The target is a DUF3251 domain-containing protein from Enterobacterales, and the sequence used may be a single domain of it. Its binding site lay mainly along a helix, where leucines and alanines formed a nonpolar stripe bordered by charged and polar side chains.

Target sequence: MTIRYRLIFTLSAMALLAGCAQPQTTHVQNELGQLNQKLRDLSDRAAALEQQNSLNANSTSGAYLLPAAKDSALIDSSIGRLSLSLSQIEPEANGTRALLVFRTLNDTALPAFSVQINWGPLDPVSGKPLDIDMQTLSLTVPQPLIPKPEVTVDVRLSDLSPEQLGFVRVHHIIAEPSTHGVNESTGTSGRN

The binder was a three-helix minibinder of 63 residues.

Starting sequence: SFLDALEEFFEEFKEAEARLGNEEIKEMREKAEGFIKLMKANIGASYSTQGGLMKYFLELLAQ

Predicted structure:
């Protein structure tokens, strides 16, 4: 039994019995099948989120986001405590494209800052980041003209498909000492 | 979030339980309901605590 979850097993068994016995049970079979799929997704997300939380509990620098967890992480930085999340994770020809969201917890406006991003696969046995295959992206994020507690950065994470993208680590967030309306914002092709 | 996805699943599960009436499903609903309350009580908790809650969720499903 690949599924150790008693609830999934119970729902599957009832769906089989309902399917064998009665014509009106087709609605029940479909509904139980859909519930089983959602529970499996929740189980997968819980496992990934447990791993994300474990990595972040032990991290000495920065914060980890696991795409499979589909949840945010907190980072302490020189510009305050921020919530980080990934969204719109999509394949592209040479890697993965995603939106990385930085948000303050207290609705204070974000300053201009720089940040470093690493990404790579997880070891399929241990579930830990593979250090030897980490790539680094350095970004400078300008302060928005209208002060906002959130900024979204379009990141291109090369060499890994969304299925291979095991983790994204965000670290080295540093306030920029001066802002002049940087013309080479994150929306240009001039990023690292 | 995981809590949002769990609450959505729980509402759908309660509708299915009402039609099926199975005692084992009722016991599982009660465990899930208790777990949702536990997660809500621990919003903002440490990473170690949140990780332990996910591990506990997986153990509840395995029972």
């Amino acid at each position: 039994m690949t599924i150790r979850y008693r609830l999934i097993f119970t729902l599957s068994a009832m769906a089989l019995l309902a399917g064998c016995a009665q014509p009106q049970t087709t609605h029940v079979q479909n509904e139980l099948g859909q519930l089983n799929q959602k529970l499996r997704d929740l189980s997968d997300r819980a496992a990934a989120l447990e791993q994300q939380n474990s990595l972040n509990a032990n991290s000495t620098s920065g914060a980890y986001l696991l795409p499979a967890a589909k949840d945010s992480a907190l980072i302490d930085s020189s510009i305050g405590r921020l919530s980080l999340s990934l969204s719109q994770i999509e394949p592209e020809a040479n890697g993965t494209r995603a939106l990385l969201v930085f948000r303050t917890l207290n609705d204070t406006a974000l300053p201009a800052f720089s940040v470093q991003i690493n990404w790579g696969p997880l070891d399929p046995v241990s579930g830990k980041p593979l250090d030897i295959d980490m790539q680094t992206l350095s970004l400078t994020v300008p302060q928005p003209l209208i002060p906002k507690p959130e900024v979204t950065v379009d990141v291109r994470l090369s060499d890994l498909s969304p299925e291979q993208l095991g983790f994204v680590r965000v670290h080295h967030i540093i306030a920029e000492p001066s802002t002049h309306g940087v013309n080479e914002s994150t929306g240009t092709s001039g990023r690292n | 979030s995981f809590l949002d996805a769990l609450e959505e699943f729980f509402e759908e599960f309660k509708e299915a339980e009402a039609r099926l009436g199975n005692e084992e499903i009722k016991e599982m609903r009660e465990k899930a309901e208790g777990f949702i309350k536990l997660m809500k009580a621990n919003i903002g908790a440490s990473y170690s605590t949140q990780g332990g809650l996910m591990k506990y969720f997986l153990e509840l499903l395995a029972q």

Each variant was made from the running best and ranked against it. Every structure and every effect on binding came from computation, not experiment.

## Variant 1: E24D

E24D shortened a glutamate in the binder's second helix that formed a salt bridge with target R6. With it in place, the binder was predicted to bind about as well as before, so the start remained the running best. D24 had no steady contact, suggesting that the bridge contributed little.

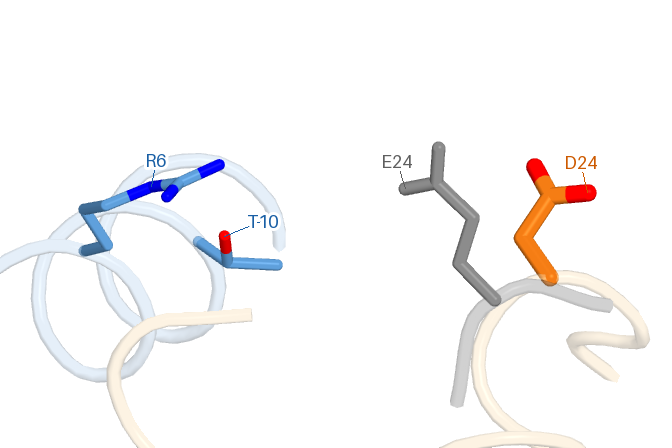
E24D near target R6 and T10, with the old side chain gray, the new one orange and target residues blue. The close-ups each come from a single predicted structure, whose polar contacts are dashed; the text goes by what most predictions agree on, which may be fewer bonds.

## Variant 2: F2D and L61Q

Binder F2, in the first helix, lay against target L42, A46 and L49 and made a backbone hydrogen bond to D71. Binder L61, in the third, touched target L39 and S43 and shared a backbone hydrogen bond with R6. The binder carrying F2D and L61Q fell far below the running best in predicted binding and was dropped.

Neither new residue held a contact, and the binder sat differently on the target. Polar groups are costly to bury against leucines, a likely reason, though the blame could not be divided between the changes.

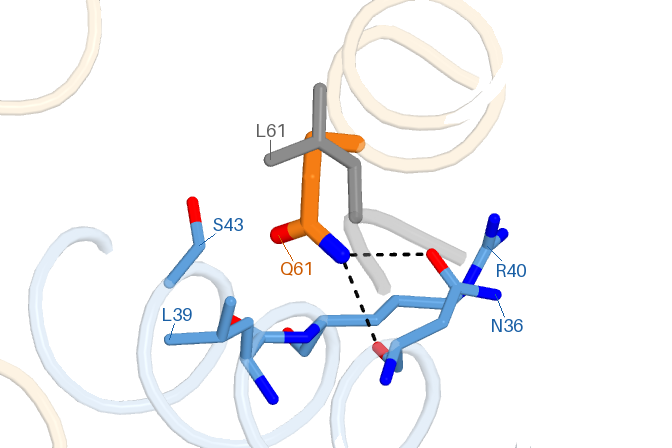
L61Q near target N36, L39, R40 and S43, with the old binder laid onto the new pose.

## Variant 3: L61F

L61F put an aromatic ring in place of that same leucine, which touched target R6, L39 and S43. Compared with the running best, it produced tighter predicted binding and was carried forward.

F61 kept only the contact with target L39. Elsewhere, binder F2 gained target R45 and binder F13 gained target L35, while binder N22 and I25 left target M14 and binder M28 left target L7. The larger side chain may have settled the binder more squarely along the nonpolar stripe.

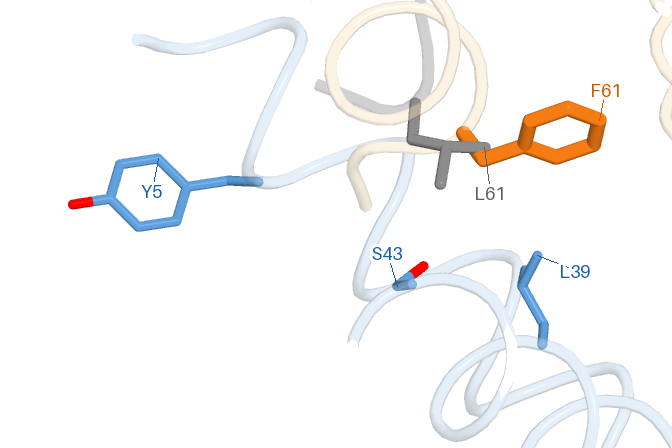
L61F beside target Y5, L39 and S43.

## Variant 4: F9Y and K55E

F9Y added a hydroxyl to a first-helix ring resting on target K38, L39 and L42, while K55E reversed a third-helix charge that formed a salt bridge with target E50. Predicted binding moved downward, and the pair was set aside.

Y9 retained its neighbors and added target L35, and binder F57 reached target S43, but E55 now sat near the like charge of target E50. Repulsion was a plausible cause, although neither change was tested alone.

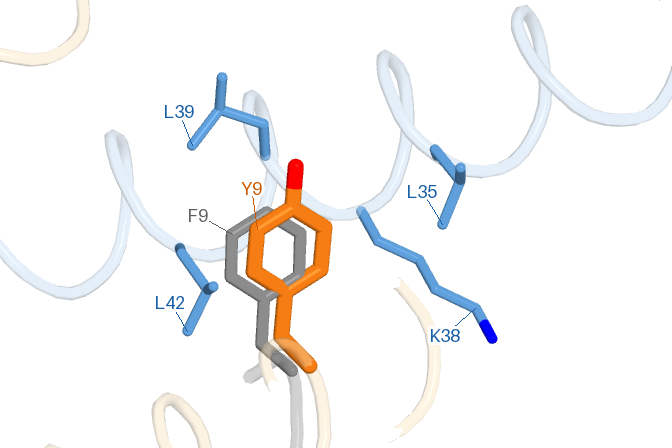
F9Y among target L35, K38, L39 and L42.

## Variant 5: S1F

S1F enlarged the binder's first residue, which only grazed target R45 and D71. With this change, the binder was expected to bind much the same, and serine stayed. F1 lay against target D71, S72 and S85, but contacts made by a mobile chain end may be worth little.

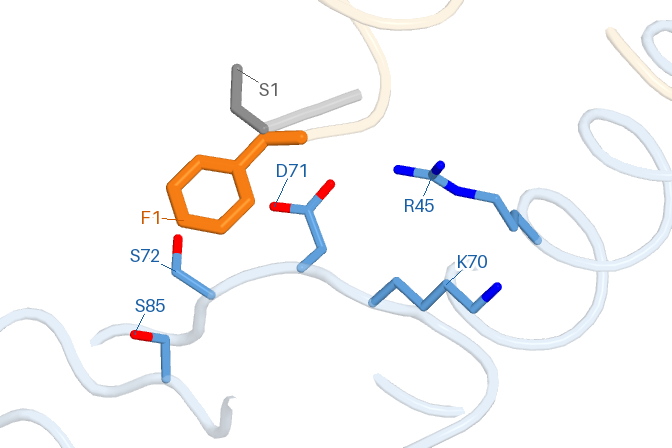
S1F near target R45, K70, D71, S72 and S85.

## Variant 6: G51L and M54L

In the binder's third helix, G51 brushed target E50 and N53, and M54 rested on target A46, L49 and E50. The variant carrying G51L and M54L greatly underperformed the running best in modelled binding and was discarded.

It could not be placed reliably on the target, so its contacts were unknown. Leucine might have crowded the space at 51, or fitted less well than flexible methionine at 54.

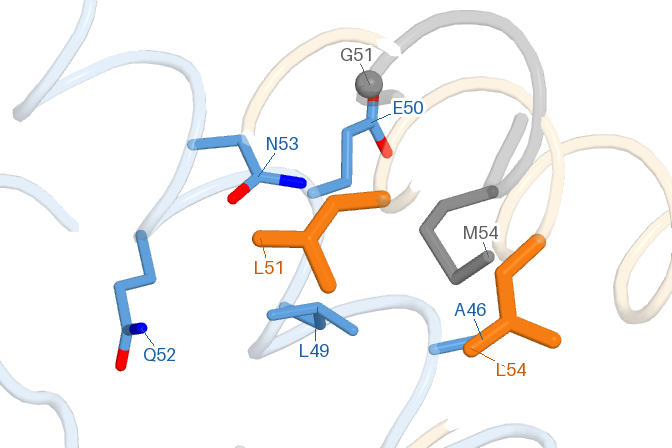
G51L and M54L near target A46, L49, E50 and N53, with the variant laid onto the earlier design's pose.

## Variant 7: L6I

L6I moved the branch point of a first-helix side chain in slight contact with target L42. It produced predicted binding equivalent to that of the running best and was not kept. I6 still only skimmed that leucine, and binder M28 gained target I8. So marginal a position probably accepted either shape.

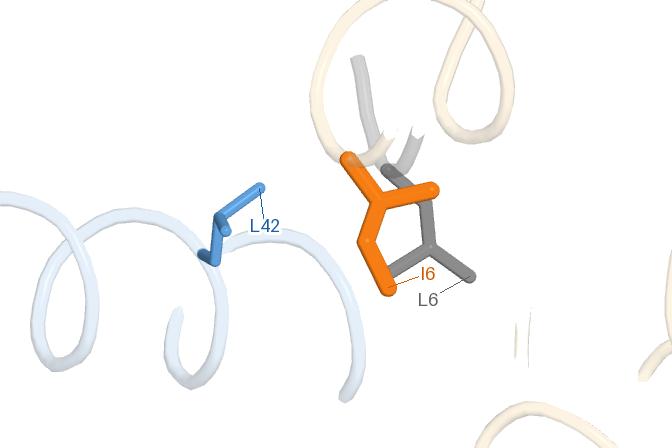
L6I beside target L42.

## Variant 8: F57M

F57M replaced a third-helix ring that covered target L42 and A46. The direction of predicted binding was steeply downward, and phenylalanine stayed.

M57 touched target L42 but no longer A46, and binder K55 lost its packing against target E50. Methionine is nonpolar too, so shape was the likely issue: a broad, rigid ring can fill the hollow over a small alanine better than a thin, flexible chain.

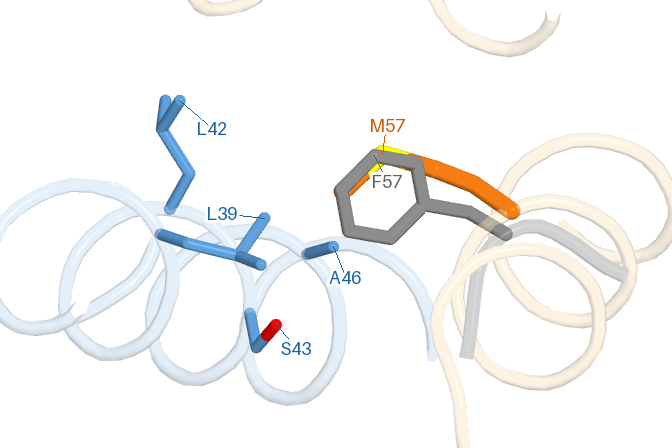
F57M among target L39, L42, S43 and A46.

## Variant 9: R19K and Y47F

Binder R19, in the first helix, formed a salt bridge with target E31. Binder Y47, in the third, lay on target N53, N56 and A57 and hydrogen-bonded to the backbone of L74. With R19K and Y47F in place, computed binding was about the same, and neither was adopted.

K19 scarcely reached target E31, while F47 kept the ring contacts without the hydrogen bond. Both polar links therefore seemed dispensable, unless opposing effects had cancelled.

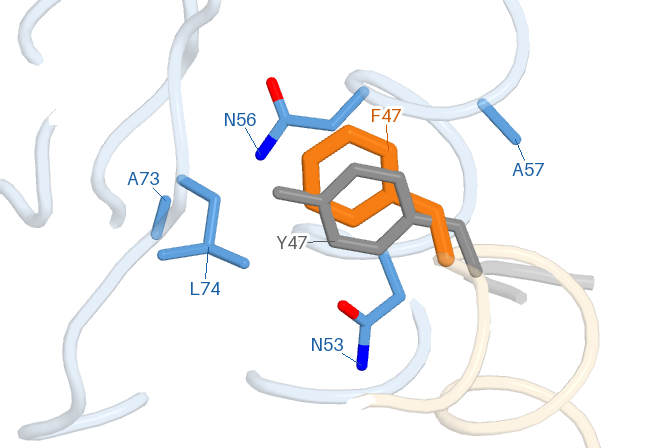
Y47F near target N53, N56, A57, A73 and L74.

## Variant 10: F2Y

F2Y added a hydroxyl to the binder ring seated against target L42, R45, A46 and L49. This variant was predicted to underperform the running best and was dropped.

Y2 preserved those contacts and the backbone bond to target D71, and added a hydrogen bond to the backbone of target L42. Binder F57 also gained target S43. The contacts did not explain the loss; perhaps stripping water from the hydroxyl cost more than its bond repaid.

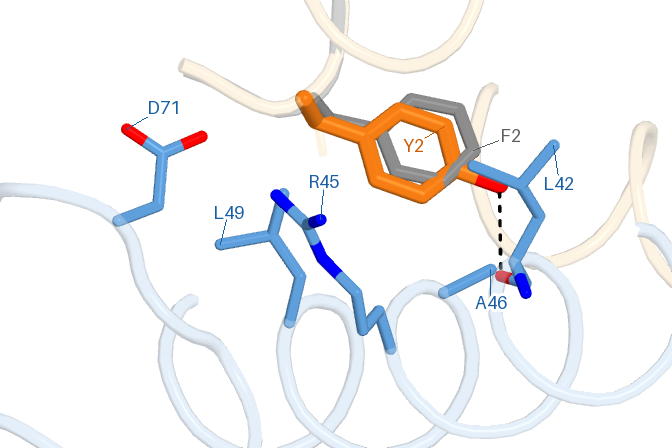
F2Y among target L42, R45, A46, L49 and D71.

## Variant 11: E12D

E12D shortened a first-helix glutamate that both leaned on target K38 and formed a salt bridge with it. Compared with the running best, it gave similar modelled binding, and E12 stayed. D12 kept the bridge without the packing, which suggested that the extra length mattered little.

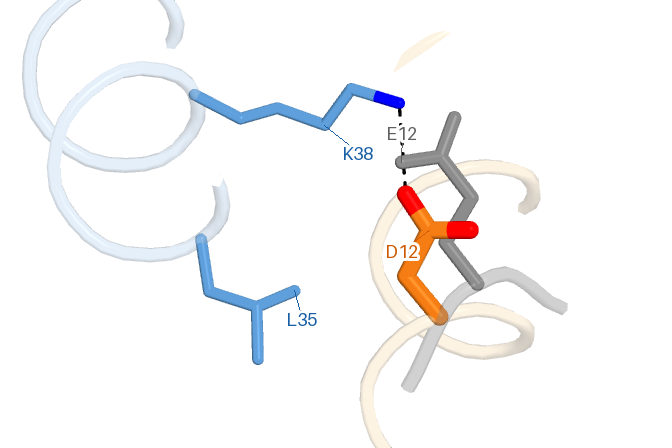
E12D beside target L35 and K38.

## Variant 12: F9Y and G51A

F9Y again altered the binder ring on target K38, L39 and L42, this time with G51A, which added a methyl group where glycine grazed target E50 and N53. Predicted binding moved upward, and both changes joined L61F in the running best.

Y9 kept the same partners, while A51 now rested against target N53. Alanine may have filled a small gap and steadied the third helix, since it favors helices more than glycine does. Neither change could be credited alone, but the contrast with variant 4 showed that the change accompanying F9Y mattered.

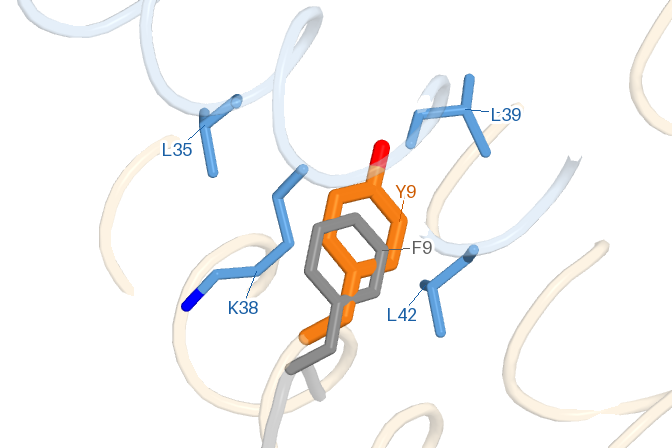
F9Y with target L35, K38, L39 and L42.

## Variant 13: E12D

E12D was tried on the new running best, where binder E12 still lay against target K38 and paired with its charge. With aspartate there, the binder was predicted to bind about equally well, and glutamate was retained. Once more the salt bridge survived and the packing did not, supporting the idea that either acid served.

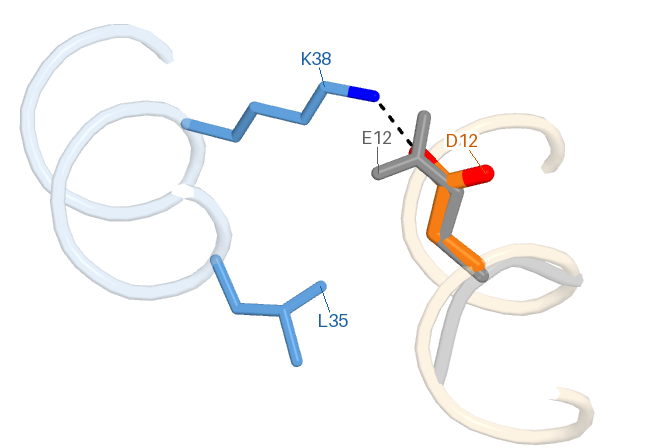
E12D near target L35 and K38.

## Variant 14: K31M

K31M removed a charge from the binder's second helix, at a residue with no steady target contact in the running best. The binder carrying it fell far behind in predicted binding and was discarded.

No dependable bound arrangement emerged, and the contacts offered no explanation. The lysine might have supported the binder's own fold, but that remained conjecture.

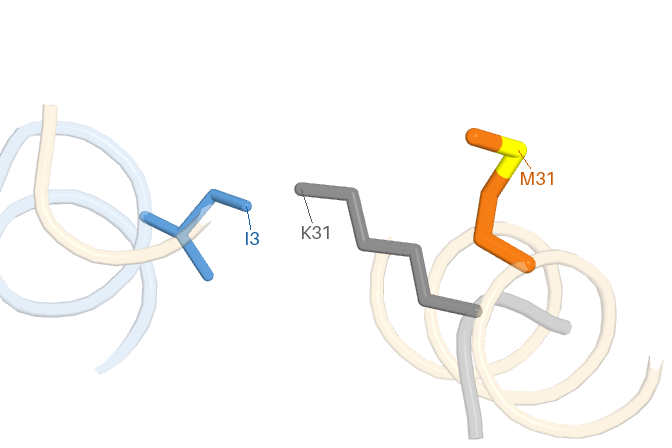
K31M near target I3, with the variant laid onto the earlier design's pose.

## Variant 15: A51L and K55R

A51L and K55R enlarged two third-helix residues that touched target N53 and E50, respectively. Compared with the running best, they produced far looser predicted binding and were not kept.

The binder's placement was uncertain. Arginine preserved the positive charge, and leucine at 51 was shared with variant 6, so crowding there was the simplest inference, though that leucine was never tested alone.

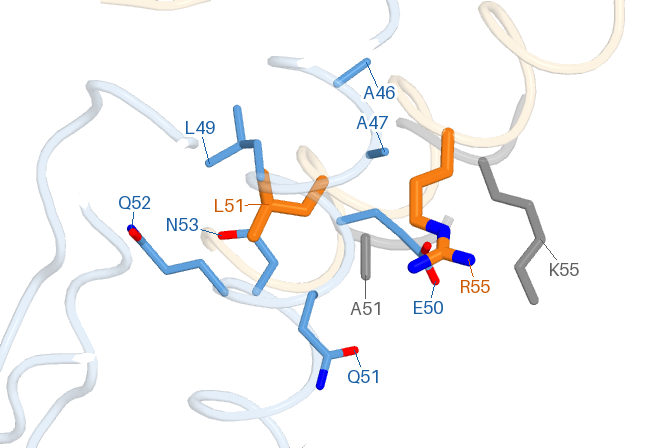
A51L and K55R near target A47, E50 and N53, with the variant laid onto the earlier design's pose.

## Variant 16: E24N and E27R

E24N and E27R replaced two acids in the binder's second helix, neither in lasting contact with the target in the running best. Predicted binding showed no clear movement, and both glutamates stayed. The new residues also found no steady partner, probably because they faced solvent.

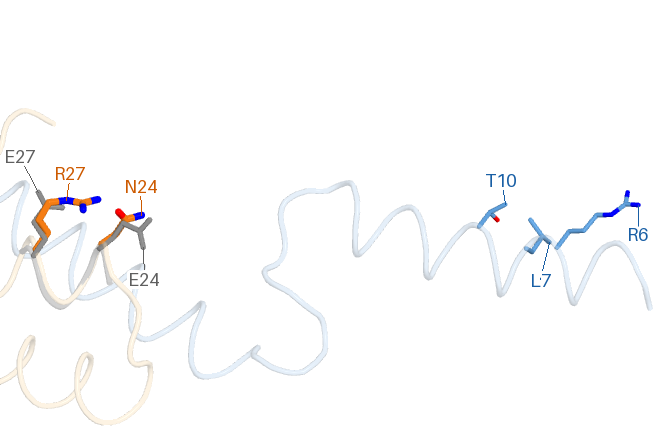
E24N and E27R near target R6, L7 and T10.

## Variant 17: L38I

L38I reshaped a second-helix residue of the binder that lay away from the target. With it in place, expected binding was essentially unchanged, and the running best stood. I38 made no steady contact either, and the fold presumably tolerated so similar a side chain.

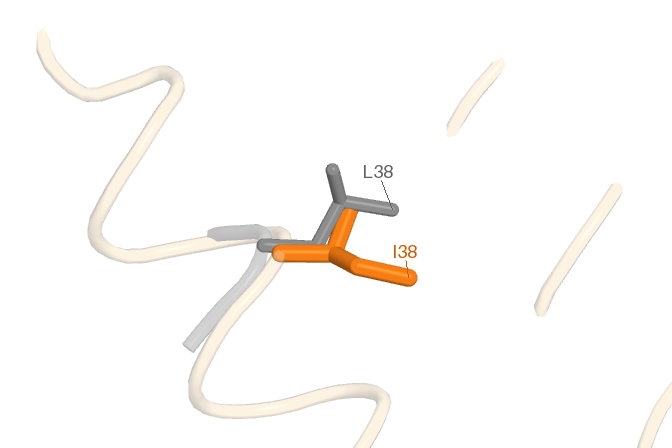
L38I, with no target residue close enough to be drawn.

## What the predictions favored

The best design overall was variant 12, carrying F9Y, G51A and L61F. It ranked far above the start in predicted binding, and its interface was modelled with confidence.

Final sequence: SFLDALEEYFEEFKEAEARLGNEEIKEMREKAEGFIKLMKANIGASYSTQAGLMKYFLELFAQ

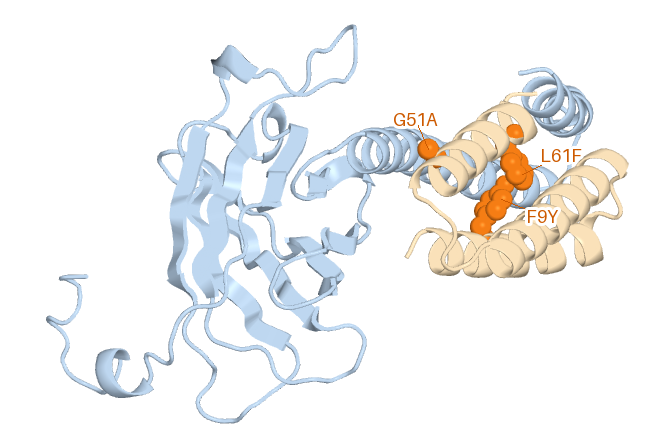
The final complex, with the target pale blue, the binder pale orange and the side chains that differ from the start as orange spheres.

The predictions favored large, mostly nonpolar side chains along the target's stripe from L35 to L49, supplied by binder F2, Y9, F13, M54, F57, L58 and F61. Phenylalanine was preferred to tyrosine at 2, to methionine at 57 and to leucine at 61. Near target N53, they favored a small residue at binder position 51 and accepted either aromatic ring tried at 47.

Along the edges, the best design set an acid at binder position 12 against target K38, and bases at 19 and 55 against target E31 and E50. The predictions argued against methionine at binder position 31 and, on the evidence of paired changes, against polar replacements at 2 and 61, a bulky residue at 51 and a negative charge at 55.